Our target is a DUF5655 domain-containing protein from Bacillales, or possibly one domain of it: MKYSQREFSLELKELIKDTEQSFCAYNKVLLNEYGSIFTNINKKLVLELKKLGKDPFEPNFYSFVSVEIELDKITKVKIEVPIWKTKAYFKGIPLPQNIPGGQVFGKLITLEVAKDVMKEFIEDNSK

We start from this antibody Fv, its heavy chain (HC) and light chain (LC) each numbered sequentially: VH: QVQLTESGPGLVAPSQSLSITCTVSGFSLTNYRVHWVRQPPGKGLEWLVVIESDGDKYYNSALKSRLSISKDNSKSQVFLKMNSLQTDDTAMYYCARNLYMDYWGQGTTLTVSS VL: DIELTQSPATLSVTPGDSVSLSCRASQSVRFRLHWYQQKSHESPRLLIKYIEIDESGIPSRFSGSGSGTDFTLSINSVETEDFGMYFCQQHYSPENTFGGGTKLEIK

This is the structural model for those sequences.
């Protein structure tokens, strides 16, 4: 779901936070369900919520779930599932930082899509 | 870093067989599946076959009787063979990796002509 | 097999227009639907995976949406480098399929 800067409200900020917290909880569910399966085949499942930036309404904020499977000490496979990501634009041109007259846009992941992607990735790599 | 490169004969006569090779670098064939996809001139993409990281294989059902795929993990190579070539098998042939084909080779052209 | 039908076959636009490209599956592919761009004389390039997850390095003007059988690739403010072919692909079945493609061309 895409959001323009005009839609950056306290309600949206709460939605982003609630979505991130839902994934923290879901990470624990997946680790409980699959963790021992990977340990039994000498692999390690690592699930982590990560954030780049402090304010979700500033440009270049990026929160995501990292789903990582350590196949051995050197080899890892992973997927990053974005939750909320912002970018700055001026007249449709992407910018590294916002400028006067520019706009910030955000994209929020669909919760059910993200959960299904995480589970599919884990199951594909559990065999 | 991650790279796939196709190599093949270029020109083949009808009724002959195609053998093309995908050479990969920057990843292991024991961790990633590899697909073959072709594109006739001016047309869309046609999926042909996949070889899974564990060696399992799945084929385009319309072409299965003419296709075979194998790999050599130690040489980082995937091999496609296609029998009984006809002129409508003329296409660009690509290899690509992963579920959602994140990396593609440059392709190799096959022309089937007498 | 699972058939993917893309529409329109050709979409003629002026740079700066916003557009939507459709992909319809003959049966549910759940979330296993991906989008590719192919410019003239180039290999396909992954744009969006799992309906709406942007591949790294893809401009944010591209976005995906949909569910089940109906999927959309949206391009907000088309740029001159965006012209080319767009394909959807599913891997819900072991036999993968591509849509027939949509050509995005300058008006």
């Amino acid at each position: 779901m895409k959001y323009s800067q005009r839609e950056f409200s306290l309600e949206l900020k709460e939605l982003i936070k609630d979505t991130e917290q839902s994934f923290c909880a879901y990470n624990k569910v997946l680790l409980n369900e699959y963790g021992s399966i990977f340990t039994n085949i000498n692999k390690k499942l690592v699930l982590e919520l990560k954030k780049l930036g402090k304010d979700p309404f500033e440009p270049n904020f990026y929160s995501f779930v990292s789903v990582e499977i350590e196949l051995d000490k050197i080899t890892k496979v992973k997927i990053e599932v974005p939750i909320w990501k912002t970018k700055a634009y001026f007249k449709g041109i992407p910018l590294p930082q916002n400028i006067p007259g520019g706009q910030v846009f955000g994209k929020l992941i669909t919760l059910e899509v993200a959960k299904d992607v995480m589970k599919e990735f884990i199951e594909d790599n559990s065999k | 870093q991650v790279q796939l490169t196709e190599s093949g004969p270029g020109l083949v006569a009808p009724s002959q067989s195609l053998s093309i090779t995908c050479t990969v670098s920057g990843f292991s064939l024991t961790n990633y599946r590899v697909h073959w996809v072709r594109q006739p001139p001016g047309k869309g993409l046609e999926w042909l076959v996949v070889i899974e990281s564990d060696g399992d294989k799945y084929y385009n059902s319309a072409l299965k009787s003419r296709l075979s795929i194998s790999k050599d993990n130690s040489k980082s190579q995937v091999f496609l063979k296609m029998n009984s070539l006809q002129t409508d098998d003329t296409a660009m042939y690509y290899c690509a990796r992963n579920l959602y084909m994140d990396y593609w080779g440059q392709g190799t052209t096959l022309t089937v002509s007498s | 097999d699972i058939e993917l039908t893309q529409s329109p076959a050709t979409l003629s636009v002026t740079p700066g227009d916003s557009v939507s490209l459709s992909c319809r599956a003959s049966q549910s592919v759940r979330f296993r639907l991906h989008w590719y761009q192919q410019k003239s004389h180039e290999s396909p390039r992954l744009l969006i995976k799992y309906i709406e997850i942007d591949e790294s390095g893809i401009p944010s003007r591209f976005s995906g949406s949909g569910s089940g059988t109906d999927f959309t690739l949206s391009i907000n403010s088309v740029e001159t480098e965006d012209f080319g072919m767009y394909f959807c692909q599913q891997h819900y079945s072991p036999e993968n399929t591509f849509g027939g493609g949509t050509k995005l061309e300058i008006k």

Every structure and every effect on binding here is computed, and none has been measured.

Our first mutant combines HC Y32W, LC Y50E and LC D54Y, and it ranks worse than the starting design, our reference. In the reference, HC Y32 only grazes target V77. LC Y50, in CDR-L2, lies against target V117 and E120 and hydrogen bonds to E120, while LC D54 forms a salt bridge with target K107. The mutant cannot be placed reliably on the target. It plausibly suffers from putting an acid beside E120 and giving up the salt bridge, but we cannot divide the blame among the three mutations.

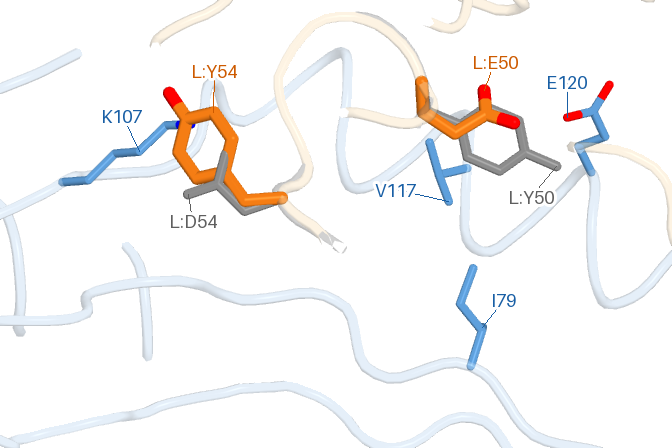
LC Y50E and LC D54Y near target I79, K107, V117 and E120, with old side chains in gray, new ones in orange and target residues in blue. These views use one predicted model apiece and draw its polar contacts as dashes; the discussion ignores those that don't recur across predictions.

LC I53M also underperforms in silico. The isoleucine, again in CDR-L2, rests on a hydrophobic patch made of target P82, I109 and V117. With methionine, no dependable binding pose emerges. Both side chains are nonpolar, so we might infer that the patch prefers a compact, branched shape to a longer, more flexible one.

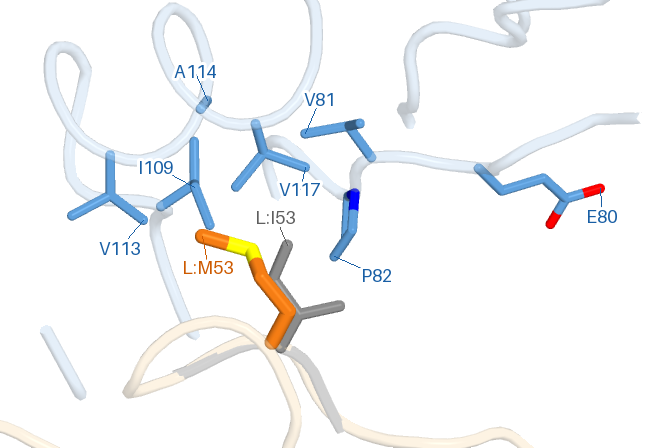
LC I53M among target P82, I109, V117 and their neighbours.

Now to CDR-L1, where LC R32P is expected to be a weaker binder than the reference. The arginine lies along target E120 and forms a salt bridge with it, whereas the proline mutant has no convincing pose. Proline removes both the charge and the reach, and it may distort the loop as well.

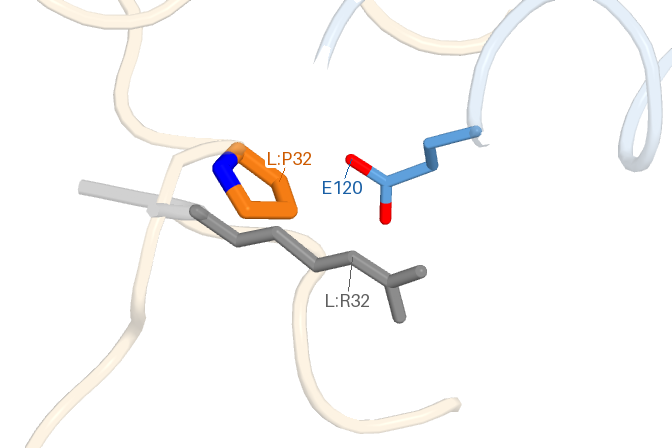
LC R32P beside target E120.

At the same position, LC R32Y is inferior by the score. Tyrosine is large and can donate a hydrogen bond, but it cannot replace the salt bridge to target E120, and the placement is again uncertain. Since both substitutions remove the positive charge, that charge probably matters against this acidic helix.

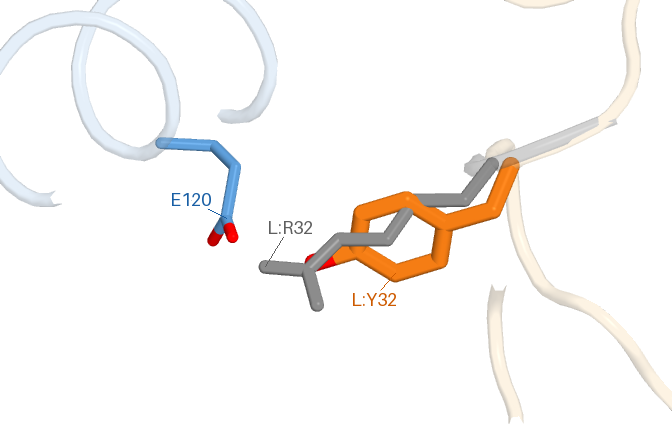
LC R32Y and target E120.

LC I53S ranks lower than the reference. Serine is small and polar, with little to offer target P82, I109 and V117, and the model finds no trustworthy arrangement for the pair. Taken with the methionine result, this suggests that the position needs hydrophobic bulk of a particular shape.

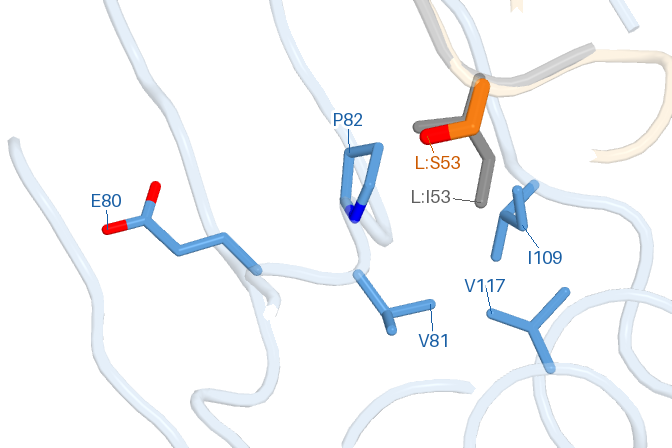
LC I53S with target E80, V81, P82, I109 and V117.

With LC Y50W, the design ranks worse. The tyrosine does double duty, covering target V117 with its ring while hydrogen bonding to target E120. Tryptophan keeps the aromatic character but is bulkier and lacks the hydroxyl, and the pose is left unresolved. Either difference could be responsible. We keep the starting design as the reference.

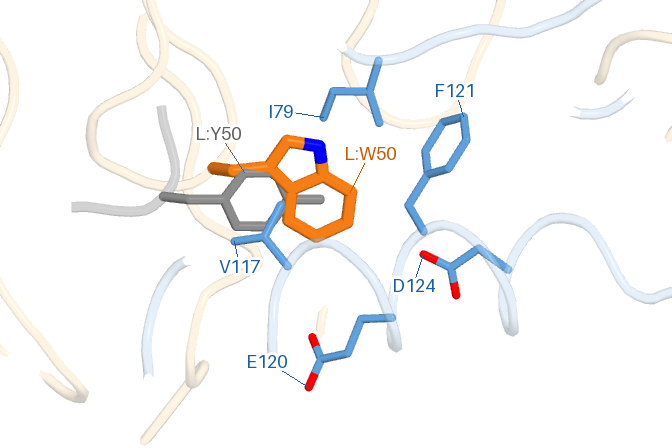
LC Y50W near target I79, V117, E120, F121 and D124.

Turning to CDR-H3, HC L99H outperforms the reference in silico. Leucine simply sits against target D124. Histidine keeps that contact and adds a hydrogen bond to the backbone of D124, so a polar ring appears to suit this end of the helix better than a pure hydrocarbon. Elsewhere, LC F31 gains contact with target V117 and E120, while LC I53 slips off target I109. We carry HC H99 forward in a new reference.

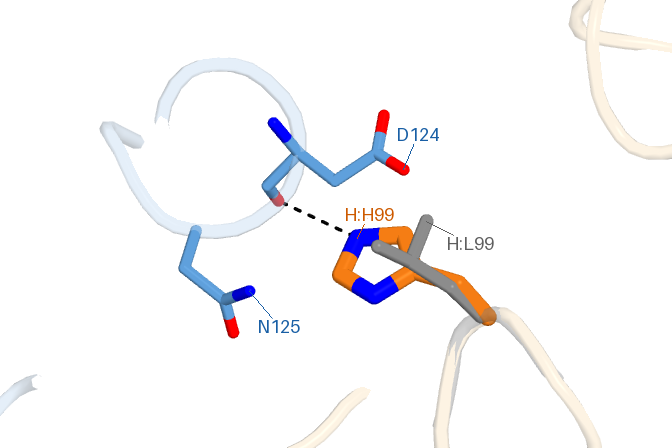
HC L99H beside target D124 and N125.

Next door, HC Y100F ranks far worse. The tyrosine leans on target F121, whereas the phenylalanine holds no lasting contact with the target. Notice that only a hydroxyl has gone. It may help position the ring or the loop, but we see no hydrogen bond from it to the target, so the contacts do not fully explain the size of the drop.

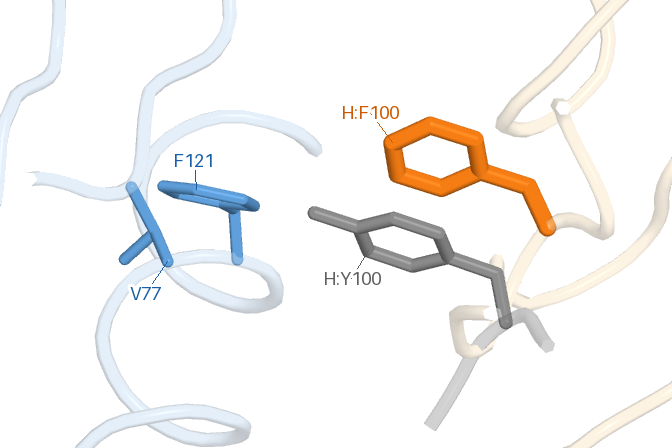
HC Y100F with target V77 and F121.

HC D56Y, in CDR-H2, is superior by the score. Neither the aspartate nor the tyrosine makes a persistent contact with the target, although across the interface LC I53 recovers its hold on target I109. Shedding a negative charge could help against an acidic surface, but the local contacts offer no explanation. This mutant becomes the reference.

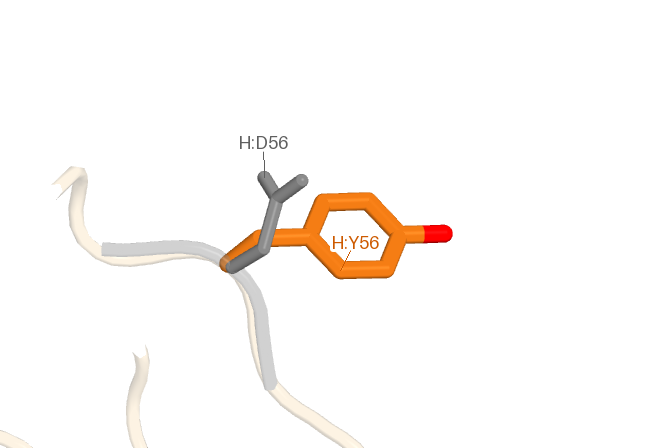
HC D56Y, with no target residue close enough to be drawn.

The pair HC Y32F and LC F31H is expected to make a stronger binder. In CDR-H1, HC Y32 touches only target V77, while phenylalanine spreads across target L71, T75 and V77, a largely nonpolar strand surface that should welcome a plain ring. In CDR-L1, histidine keeps the phenylalanine's contacts with target D116, V117 and E120, and adds hydrogen bonds to E120 through both its side chain and its backbone.

The pose shifts too. HC N31 gains a hydrogen bond to target D72, and HC H99 and HC Y100 settle against target D124 and F121. Meanwhile, HC R33 loses a salt bridge to target D124, LC Y50 its hydrogen bond to target E120, and LC E52 its contact with target I109. We cannot credit either mutation alone, and both enter the reference.

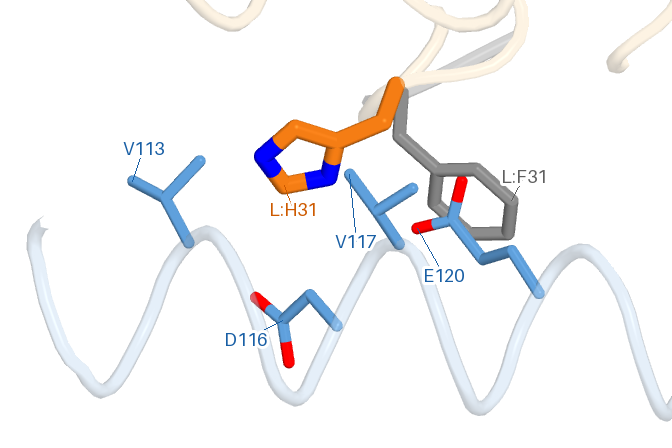
LC F31H against target V113, D116, V117 and E120.

Combining HC F32Q, HC Y56W and the reversion LC H31F gives a mutant that ranks lower. The glutamine gives up the ring's contacts with target L71, T75 and V77, and position 56 stays out of contact. The restored LC F31 covers target V113, D116, V117 and E120, but without the histidine's hydrogen bonds.

As the pose moves, HC R33 and LC Y50 recover their earlier polar contacts, and HC H99 trades packing on target D124 for a hydrogen bond to it. HC Y100 leaves target F121, and LC R30 loses a salt bridge to target E120. The lost packing and the lost histidine bonds are both plausible causes, and we keep the reference.

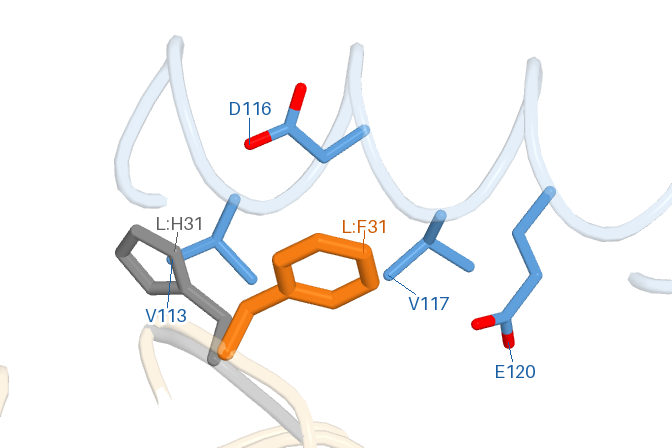
LC H31F with target V113, D116, V117 and E120.

LC D54Q ranks about the same as the reference. The aspartate paired with target K107 in the starting design, but by now it has no stable partner on the target, and neither does glutamine. Its neighbour LC I53 picks up target I79 and V117 without a clear benefit. We keep the aspartate.

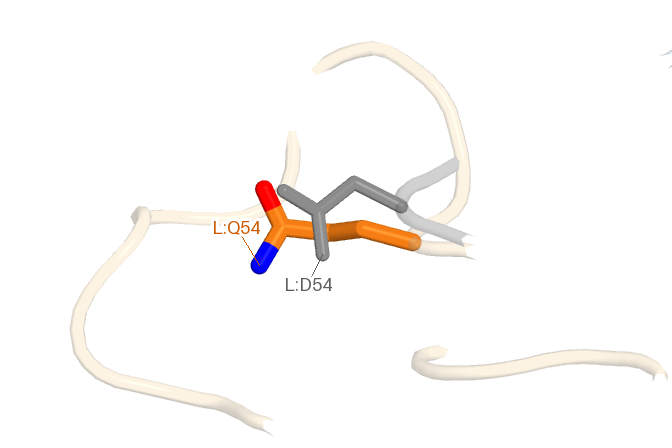
LC D54Q, with no target residue near enough to show.

HC V34I leaves the score essentially unchanged. This CDR-H1 position makes no sustained contact with the target as either valine or isoleucine, so the extra carbon presumably has nothing to add to the interface. The valine stays.

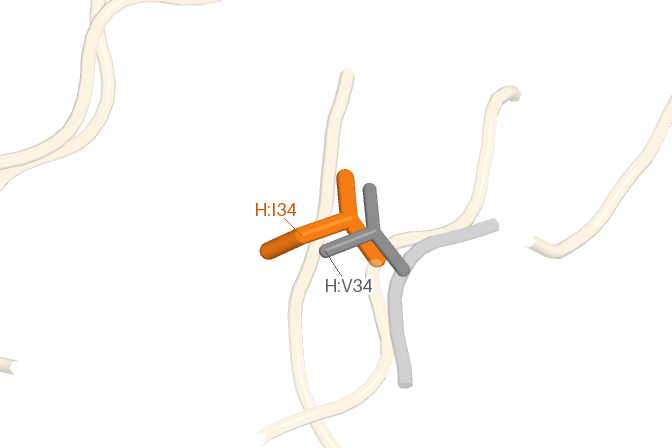
HC V34I, with no target residue within drawing range.

Together, LC R30G, LC I51A and LC Y92G outperform the reference in silico. LC R30, in CDR-L1, forms a salt bridge with target E120, which the glycine merely brushes. Positions 51 in CDR-L2 and 92 in CDR-L3 have no regular target contact before or after. Around them, LC R32 and LC Y50 gain packing against target D124 and LC I53 against target V117, while LC H31 loses its side-chain hydrogen bond to target E120.

Smaller side chains may let the loops settle differently on the helix, though we cannot say which mutation helps. We do learn that a salt bridge can be surrendered in a design that ranks higher. All three mutations join the reference.

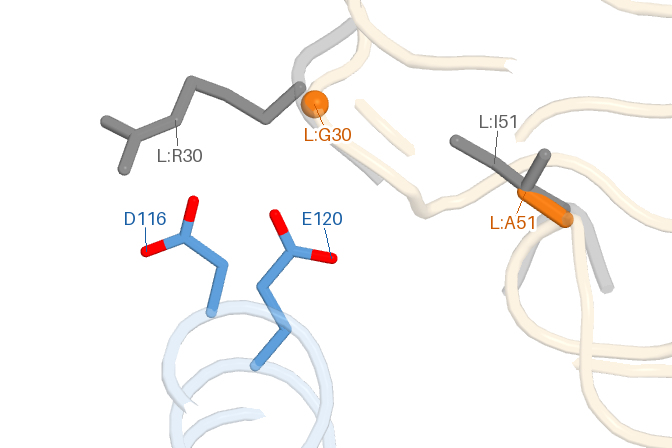
LC R30G and LC I51A with target D116 and E120.

HC Y58G performs on a par with the reference. The tyrosine, in CDR-H2, only skims target K127, and glycine loses even that. Removing a whole ring at so little cost suggests that this edge of the interface contributes little. The reference is unchanged.

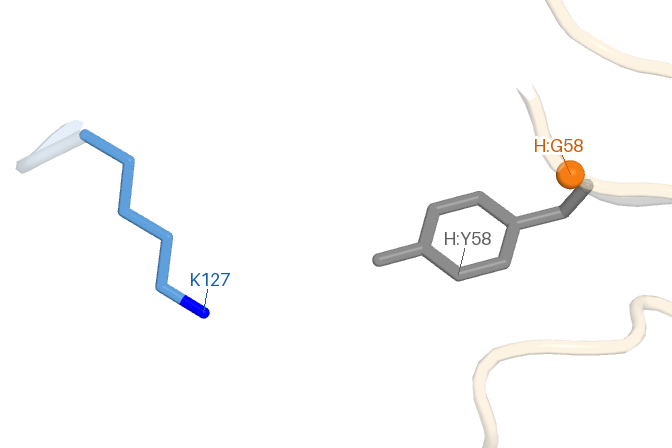
HC Y58G near target K127.

Back in CDR-L2, LC I53R is expected to be a much weaker binder. The isoleucine now nestles against target V81 and V117, and with arginine there is no credible pose. The target has acids nearby, but this particular spot is hydrophobic, and burying a long, charged side chain there is probably costly. Like methionine and serine, arginine lacks the compact, branched shape of isoleucine.

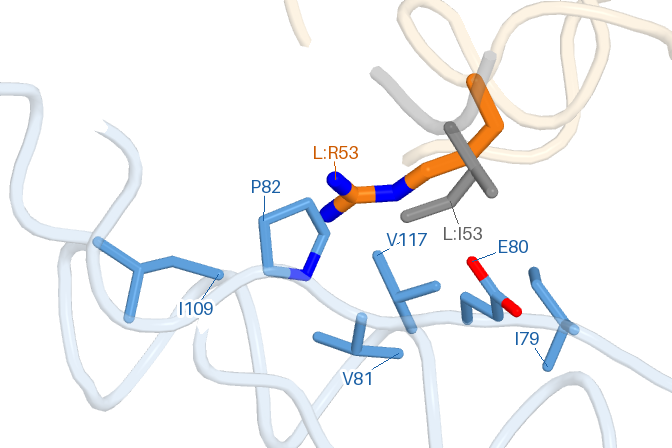
LC I53R among target I79, E80, V81, P82, I109 and V117.

HC N31V with LC R32K is far inferior by the score. HC N31, in CDR-H1, rests on target L71 and hydrogen bonds to target D72, whereas valine touches only target V77. LC R32 lies along target E120 and D124 and forms salt bridges with target E123 and D124, whereas lysine pairs only with E120.

The pose shifts, pulling HC F32 off target L71 and T75 and breaking the bond from HC H99 to the backbone of target D124. New contacts from HC R33 to target D124, and from HC H99 and LC Y50 to target E120, do not compensate. Arginine's broad charged group may span these acids better than lysine can, but the loss of the asparagine could matter just as much. We retain neither mutation.

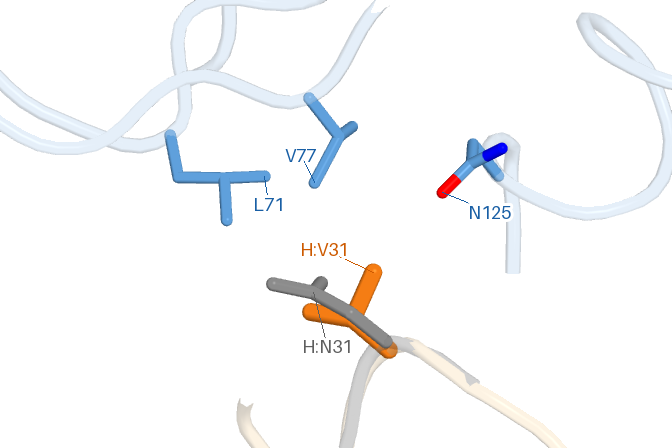
HC N31V near target L71, V77 and N125.

The best design overall therefore carries HC Y32F, D56Y and L99H, together with LC R30G, F31H, I51A and Y92G. It ranks far better than the start, and its interface is predicted with confidence.

Here is its sequence: VH: QVQLTESGPGLVAPSQSLSITCTVSGFSLTNFRVHWVRQPPGKGLEWLVVIESDGYKYYNSALKSRLSISKDNSKSQVFLKMNSLQTDDTAMYYCARNHYMDYWGQGTTLTVSS VL: DIELTQSPATLSVTPGDSVSLSCRASQSVGHRLHWYQQKSHESPRLLIKYAEIDESGIPSRFSGSGSGTDFTLSINSVETEDFGMYFCQQHGSPENTFGGGTKLEIK

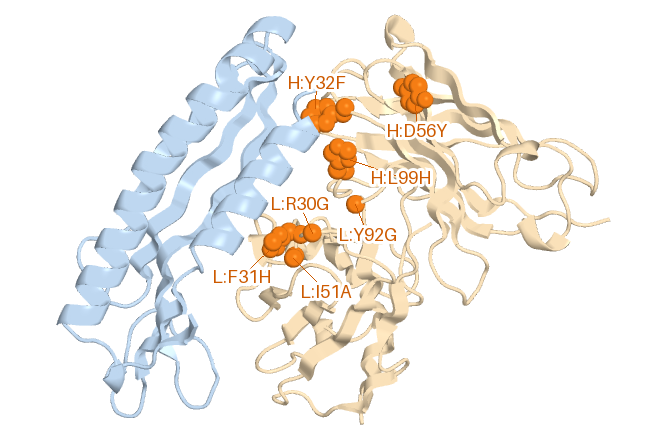
The whole final complex, with the target in pale blue, the binder in pale orange and side chains that differ from the start as orange spheres.

So what does this target want from a binder? Along its acidic helix, the predictions favor side chains that both pack and make polar contacts. They favor arginine at LC 32 for target E123 and D124, and tyrosine at LC 50, which covers target V117, E120 and F121 and now hydrogen bonds to D124. Histidines at HC 99 and LC 91 also bond to target D124, and another at LC 31 lies over target V113, D116 and V117, with its backbone bonded to E120.

On the nonpolar patches, the predictions favor isoleucine at LC 53 for target V81 and V117, and tyrosine at HC 100 for target F121. They also favor phenylalanine at HC 32 for target L71, T75 and V77, beside an asparagine at HC 31 for target D72, although these, like LC H31, are only changed alongside other mutations. The framework adds untested contacts, from LC K49, S60 and N76 to target I79, K87 and G92 respectively.

The predictions argue against polar, charged or long flexible side chains at LC 53, against losing the arginine at LC 32, and against swapping the tyrosines at LC 50 and HC 100, even for other aromatics. They leave more freedom at HC 34, HC 58 and, in the later pose, LC 54.